Designing a minibinder against a metal dependent phosphohydrolase

The target is a metal dependent phosphohydrolase from a mine drainage metagenome, possibly just one domain of it. The site is a mostly helical surface, with a hydrophobic middle bordered by polar and acidic side chains.

Target sequence: MQTHSVRGAEIALAYKHLAYRHDVALAIRHHHEHYDGTGYPDGLRGKAIPLCSRLISVVDSYDAMTTRRPYKASRSHHETMSVLASERGTKHDPEILDVFLSLASQWR

The 70-residue starting minibinder: QSLYELAKEEIFYLLFRAERRGPSPSEVIRELRRERRREGFSEEERRAYRVLIRAAQLFFSYLKARRRRQ

The two are predicted to dock like this:
Amino acid sequence: MQTHSVRGAEIALAYKHLAYRHDVALAIRHHHEHYDGTGYPDGLRGKAIPLCSRLISVVDSYDAMTTRRPYKASRSHHETMSVLASERGTKHDPEILDVFLSLASQWR
Amino acid sequence: QSLYELAKEEIFYLLFRAERRGPSPSEVIRELRRERRREGFSEEERRAYRVLIRAAQLFFSYLKARRRRQ
Repeated sequence: MQTHSVRGAEIALAYKHLAYRHDVALAIRHHHEHYDGTGYPDGLRGKAIPLCSRLISVVDSYDAMTTRRPYKASRSHHETMSVLASERGTKHDPEILDVFLSLASQWR
Repeated sequence: QSLYELAKEEIFYLLFRAERRGPSPSEVIRELRRERRREGFSEEERRAYRVLIRAAQLFFSYLKARRRRQ
């Protein structure tokens, strides 16, 4: 079993970079907000949602839909892209999503 | 705290660093890909690196696209 992990090194780096700690905490707090204000925890909408939260929301949704889970069948890449496209401007920032849809065509 | 959740924290840190005086986009992605190819990683660790690479690619592509629309 590998005792080294990227996790241990990344944790040490996180503690050493206090200048970004608040920004990171806010980004994590809000990555479940929806662009139209229907998300949580604060119901932020539009660009009031931190940029990194809006970016991670799209990638996280794609990964969650395409990754096999014990109690839910995964979706194909094309099904996932269709669902994400249908959430343009509601769950997801339309500008970020447009870039994602172009970029992720290379992902399978 | 799961490894996937910690990977999200590292994604945010790397993205904030890249905006300031951090490594170039290509250096960030190259390093993440090199780390992902290490043997002995669990399925969760490999998944975390996949998400990290994709988030970095999206971030840099978005910044590039936004700059062109100014």

The binder engages through its first and third helices. From helix 1, F12, L15 and F16 gather around target C52. From helix 3, L58, F59 and Y62 cover target L55, while R47 and R50 pair with target D63. All structures and effects on binding here are computed, not measured. Each step mutates the baseline, meaning the best binder so far.

The first step changes the binder by E19Q, and no net effect on binding is predicted. Glutamate and glutamine both merely graze target L51 from helix 1, so the charge seems to matter little here. The starting design remains the baseline.

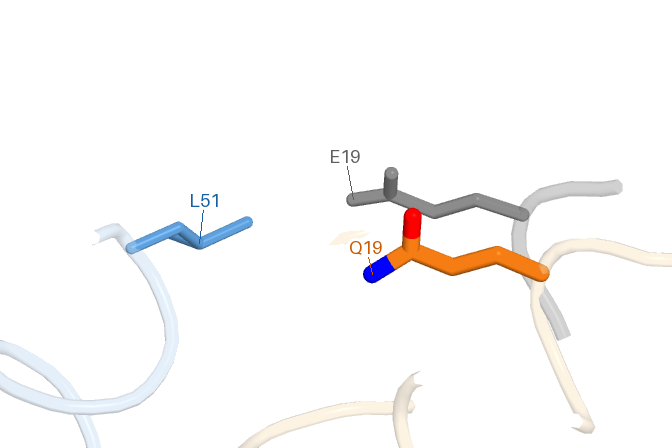
E19Q beside target L51, with the old side chain in gray, the new one in orange and the target in blue. Dashes in these pictures mark polar contacts in a single prediction; only those that persist from model to model count as bonds in the text.

For this binder, L14R with F16V is predicted to help binding greatly. Both sit in helix 1, where position 14 has no lasting target contact before or after. Valine keeps the phenylalanine's partners, target Y20, D23, V24 and C52. Nearby, binder F12 trades target V24 for H31, binder L15 gains target I56, and binder R17 reaches target Y20. A smaller hydrophobic side chain may let the helix settle better, though neither mutation is tested alone. Both enter the baseline.

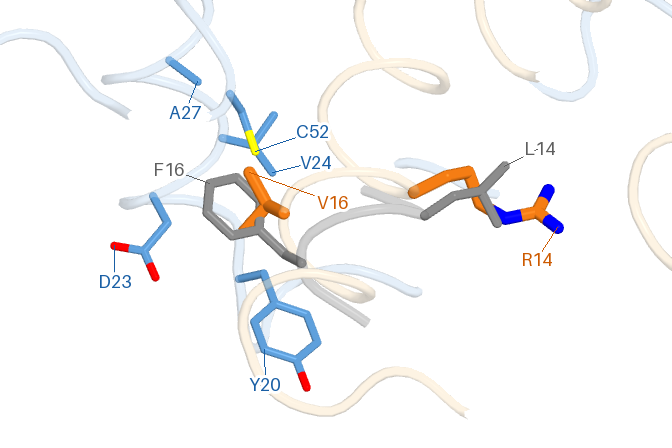
F16V and L14R with target Y20, D23, V24, A27 and C52.

On F41Y with R47Y, the computed verdict is strongly detrimental. Loop position 41 stays off the target. In helix 3, R47 gives up its salt bridge to target D63, and the tyrosine leans on target T67 instead. Losing a positive charge beside an acidic patch is a plausible cause. Neither mutation is kept.

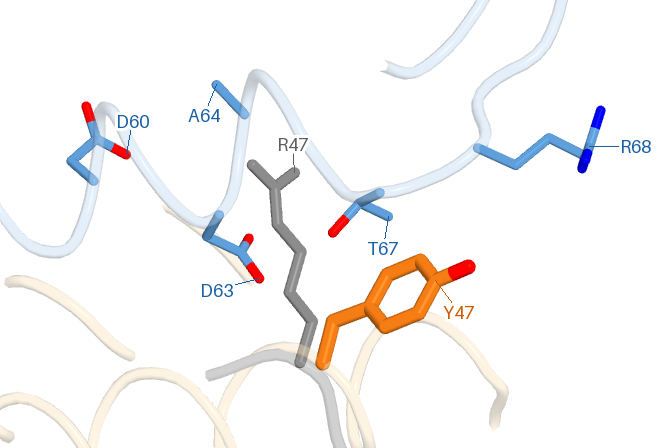
R47Y among target D60, D63, A64, T67 and R68.

With L15A and R20Y in helix 1, the predicted binding outlook is sharply negative. In the baseline, L15 nestles against target C52, L55 and I56, while R20 lies along target Y20 and pairs with target D23. Neither replacement holds a contact. The binder shifts, and its K8 loses a salt bridge to target D60. Either mutation could be responsible, and the baseline stands.

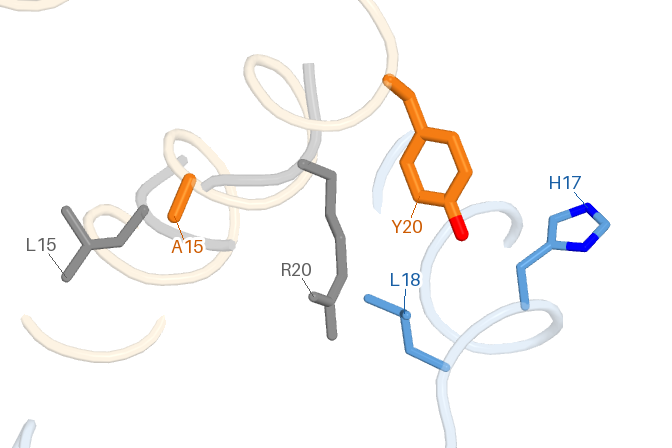
L15A and R20Y near target H17 and L18, with the old binder laid onto the new pose.

The binder next takes V16G and F59Y, and what follows is a predicted impairment of binding. Tyrosine preserves the helix 3 contacts with target L51 and L55, but glycine loses everything valine touches, and the binder moves on the target. Glycine has no side chain to pack and tends to destabilize helices, though the tyrosine's hydroxyl could also be unwelcome among leucines. Both are dropped.

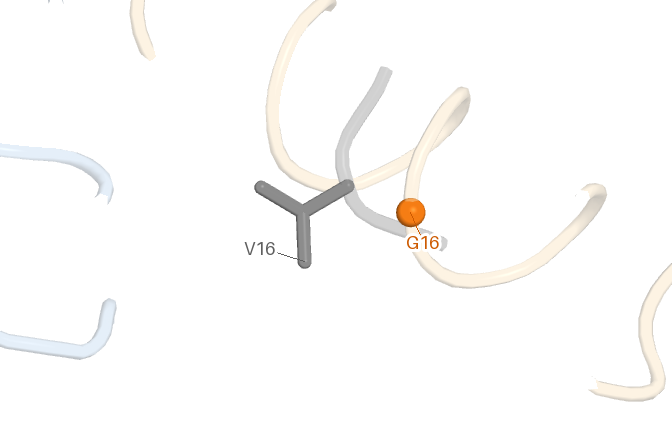
V16G with the old binder laid onto the new pose and no target residue close enough to draw.

F59L on its own helps modelled binding. The leucine stays against target L55 and lets go of target L51, while binder V16 loses touch with target D23. These losses do not explain the gain, although leucine may simply fit more comfortably than a rigid ring. F59L joins the baseline.

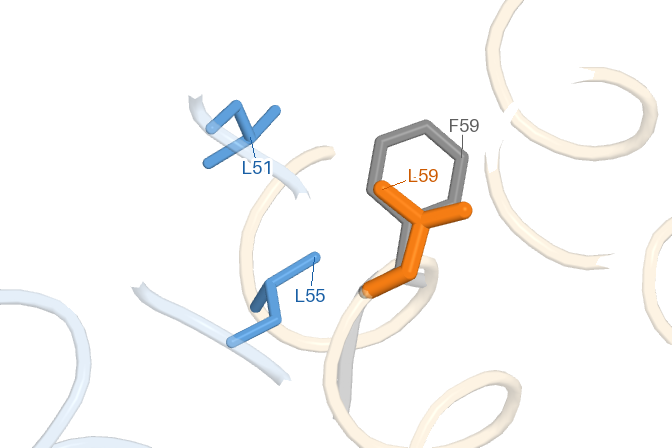
F59L next to target L51 and L55.

For R20W with L58W, the predicted verdict is severely detrimental. The variant cannot be placed on the target with confidence, so its new contacts are unknown. In the baseline, R20 pairs with target D23, and L58 sits among target L55, I96, V99, F100 and L103. Tryptophan may be too large for that pocket, and removing the arginine may add to the cost. The baseline is unchanged.

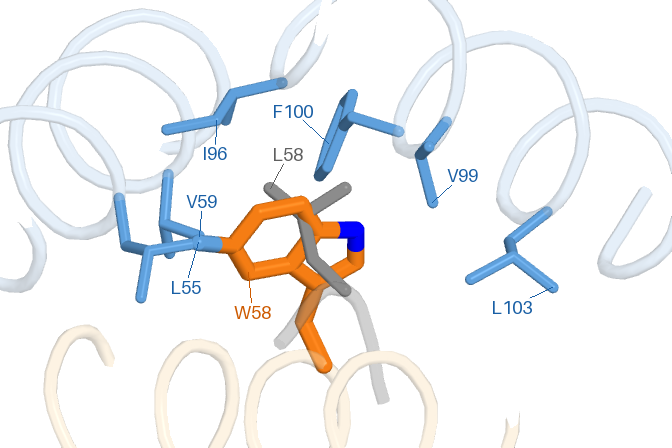
L58W with target L55, V59, I96, V99, F100 and L103.

R47F with Q57D, both in helix 3, has a negative computed outlook. Phenylalanine rests against target D63 and T67 but cannot replace the arginine's salt bridge. Position 57 goes from skimming target L103 and W107 to pressing an aspartate against L103. The lost charge pair or the acid beside a hydrophobic residue could each outweigh the added packing. Neither is retained.

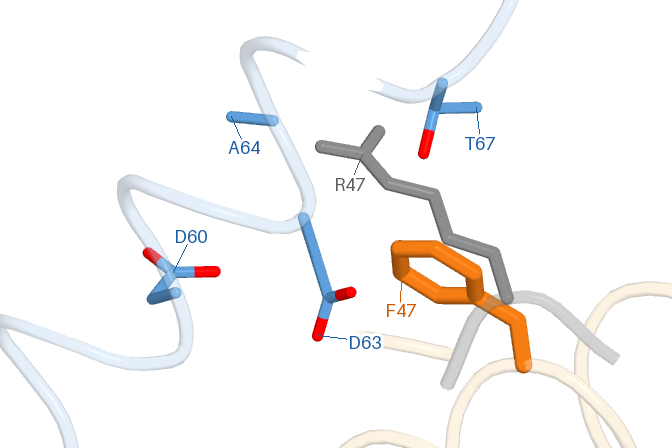
R47F among target D60, D63, A64 and T67.

Changing the binder by E9K and P25Q leaves expected binding about the same. Lysine lies against target I28 as glutamate does, suggesting that this helix 1 contact uses the side chain's carbon stem. Position 25, in helix 2, stays clear of the target. Binder K8 loses its salt bridge to target D60 but gains packing with target H31. The baseline holds.

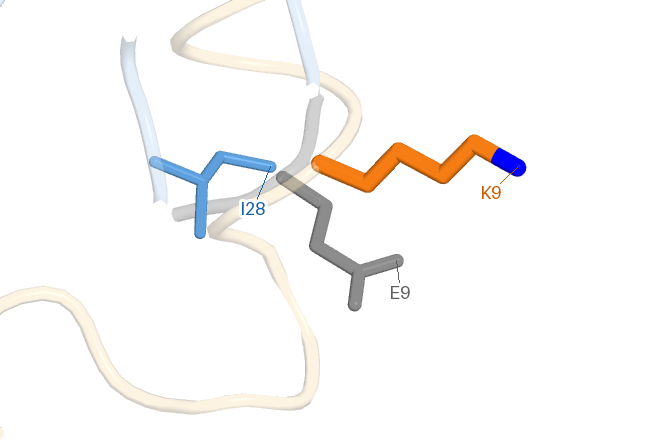
E9K beside target I28.

For this binder, P23I is predicted to be binding-neutral. The position lies in the loop after helix 1, and neither residue makes a consistent target contact, which probably explains the indifference. Proline stays.

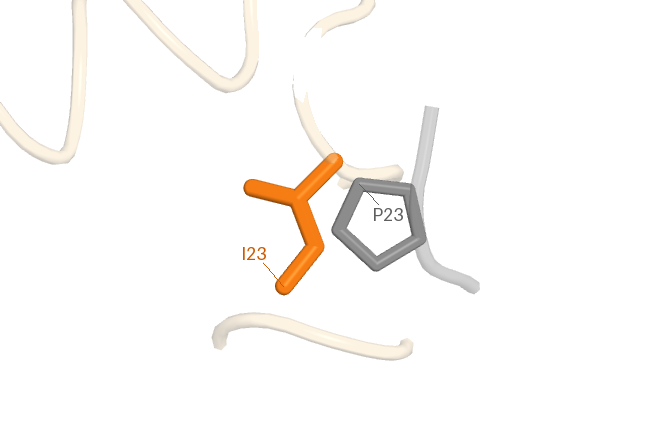
P23I, with no target residue near enough to draw.

The variant with Y13L and V51E receives a computed verdict of detrimental. In helix 1, leucine keeps target V24 but loses the tyrosine's hydrogen bond and packing with target H17. In helix 3, a valine resting on target D63 becomes an acid close to target D60 and D63, and binder Y4 loses its hydrogen bond to that D60. Charge repulsion and the lost hydrogen bonds may both contribute. The pair is set aside.

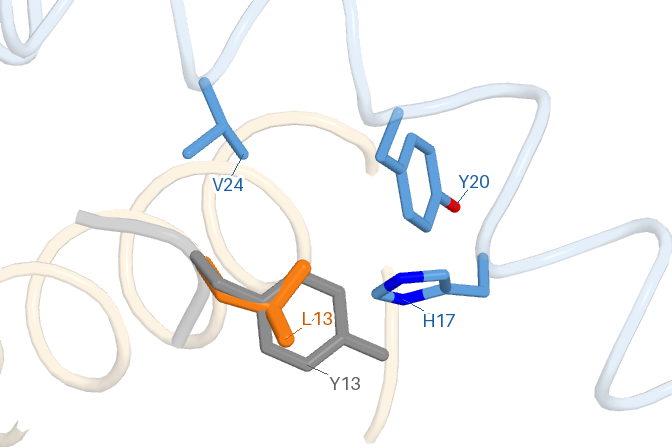
Y13L with target H17, Y20 and V24.

With L15A and R69W, the modelled outlook is strongly negative. Alanine only brushes target C52, where leucine also reaches target L55 and I56. At the end of helix 3, tryptophan replaces a salt bridge to target E95 with packing against target E95 and V99. The binder shifts and its K8 parts from target D60, as in the earlier L15A variant. That repetition suggests L15 is an anchor, without isolating it. Neither mutation carries forward.

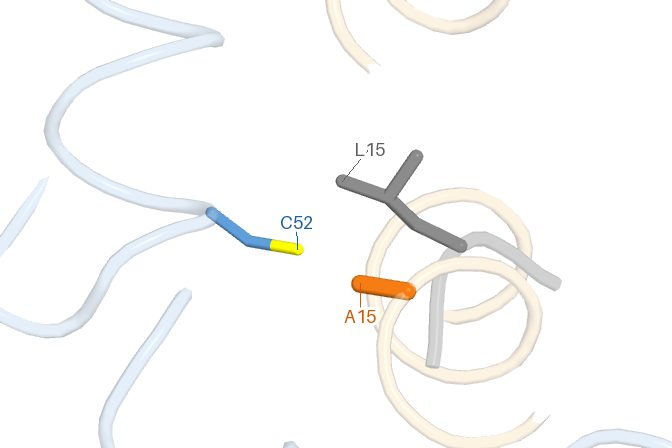
L15A beside target C52, with the old binder laid onto the new pose.

The binder is changed by F12M and A65I, with no net effect expected on binding. Methionine retains target A27, I28, C52 and I56, missing only H31. In helix 3, isoleucine firms up a faint contact with target V99, while binder L15 loses target I56. Both mutations may be tolerated, or their effects may cancel. The baseline stays.

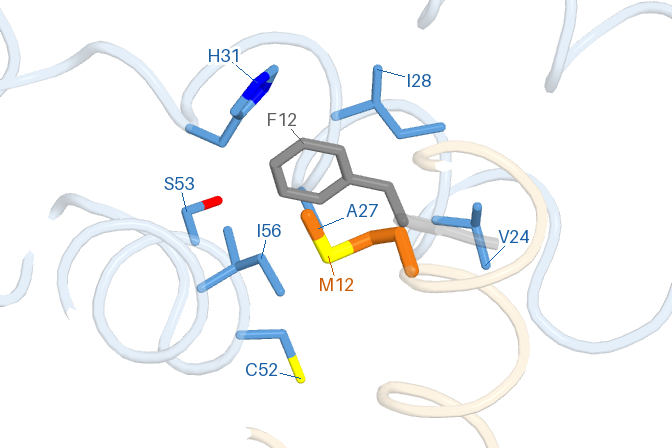
F12M surrounded by target A27, I28, H31, C52 and I56.

For this binder, A55D with Y62W is predicted to hinder binding severely. No trustworthy arrangement of the complex emerges, so only the old helix 3 contacts offer clues. Binder A55 lies just within reach of target I56 and V59, and binder Y62 rests on target L51, E95 and I96. Aspartate may bring a charge into a greasy spot with no partner for it, and tryptophan may crowd the space that tyrosine fills. Both are discarded.

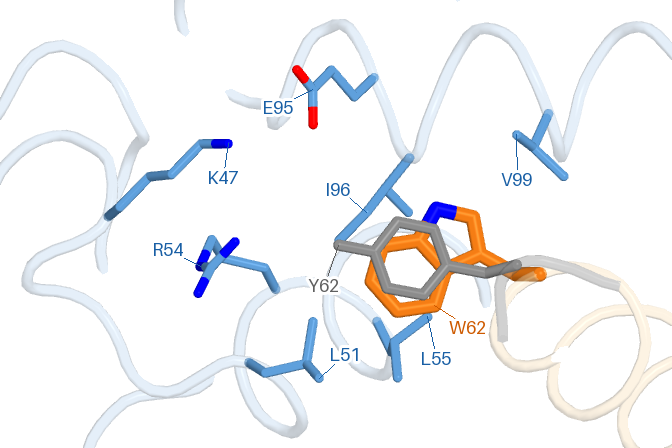
Y62W with target L51, L55, E95, I96 and V99.

On R21E together with S24D, the computed verdict is beneficial. At the end of helix 1, arginine hardly reaches target Y20, whereas glutamate packs against it and forms a hydrogen bond. Loop position 24 remains off the target. A carboxylate is a good partner for a tyrosine hydroxyl, which offers one explanation, but the aspartate could also stabilize the start of helix 2. Both go into the baseline.

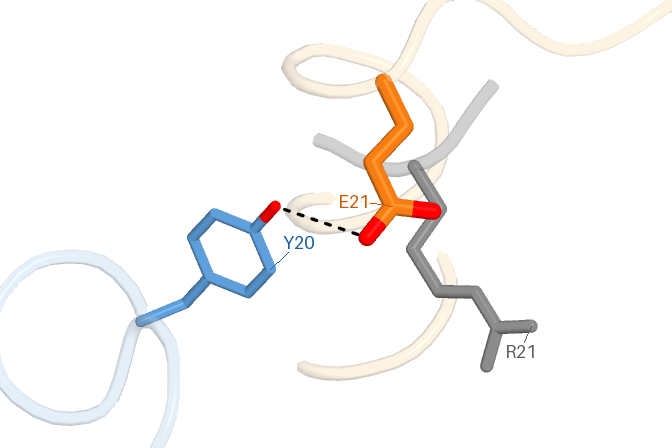
R21E beside target Y20.

With E10D, the predicted binding outlook is neutral. The glutamate in helix 1 leans on target A9, while aspartate, one carbon shorter, keeps no regular contact. This touch at the rim of the interface seems to contribute little. The baseline keeps its glutamate.

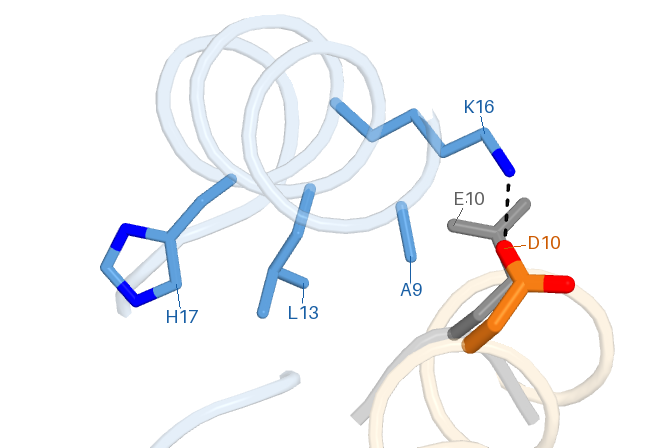
E10D near target A9, L13, K16 and H17.

The binder is changed by Y13N and L58Y, and what follows is a large predicted impairment of binding. In helix 1, asparagine gives up target H17 and only skims target V24. In helix 3, tyrosine keeps most of the leucine's partners, trades target L103 for V58 and V59, and hydrogen bonds to the backbone of target I96. Meanwhile, binder R47 loses a salt bridge to target D60, and binder R54 loses one to target D63. The larger ring may nudge the helix out of place, which would also fit the L58W variant, but the lost packing at position 13 could matter as much. Neither mutation is adopted.

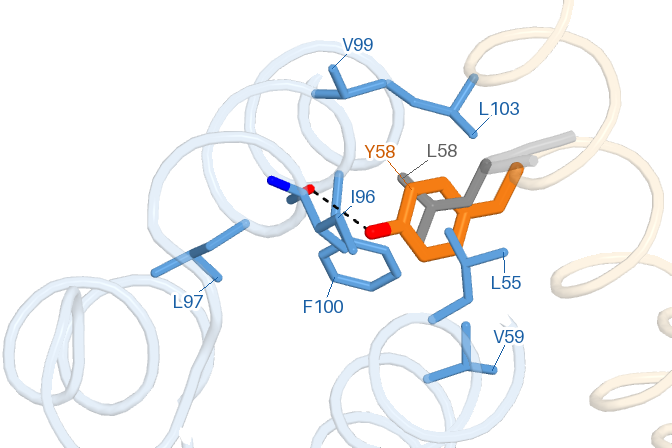
L58Y among target L55, V59, I96, V99, F100 and L103.

The best design overall carries L14R, F16V, R21E, S24D and F59L. It is predicted to bind far better than the starting binder, and its interface is modelled with confidence.

Final sequence: QSLYELAKEEIFYRLVRAEREGPDPSEVIRELRRERRREGFSEEERRAYRVLIRAAQLLFSYLKARRRRQ

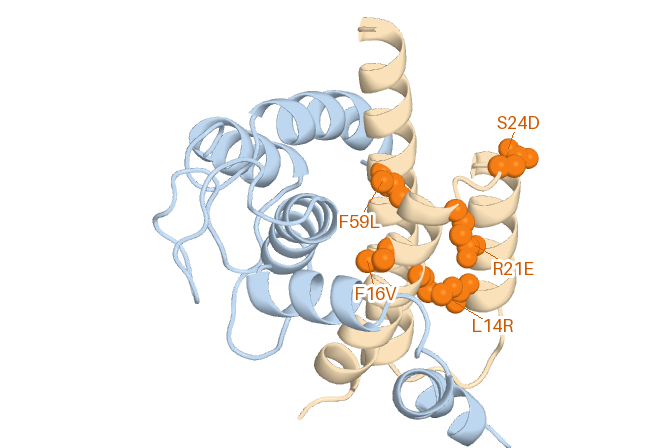
The whole final complex, with the target in pale blue, the binder in pale orange and the side chains that differ from the start as orange spheres.

Against this target, the predictions favor a hydrophobic center built from side chains of moderate size. In helix 1, that means leucine at 15 against target C52, L55 and I56, valine at 16, and phenylalanine or perhaps methionine at 12, with tyrosine at 13 reaching target H17. In helix 3, they favor leucine at 58 in the pocket around target I96 and F100, leucine at 59 on target L55, and tyrosine at 62. Only the gain at 59 is isolated by a single mutation, so the other preferences are inferred from paired changes.

Around that center, the models favor matching polar partners. Binder K8, R47, R50 and R54 face the acidic patch of target D60 and D63, binder R20 and R69 pair with target D23 and E95 respectively, and binder E21 hydrogen bonds to target Y20. Binder positions 9, 10, 19, 23 and 25 appear to tolerate the changes tried. The predictions argue against trimming position 15 to alanine or 16 to glycine, putting large rings at 58, trading the salt-bridging arginines for aromatics, and placing acids at 51 or 55.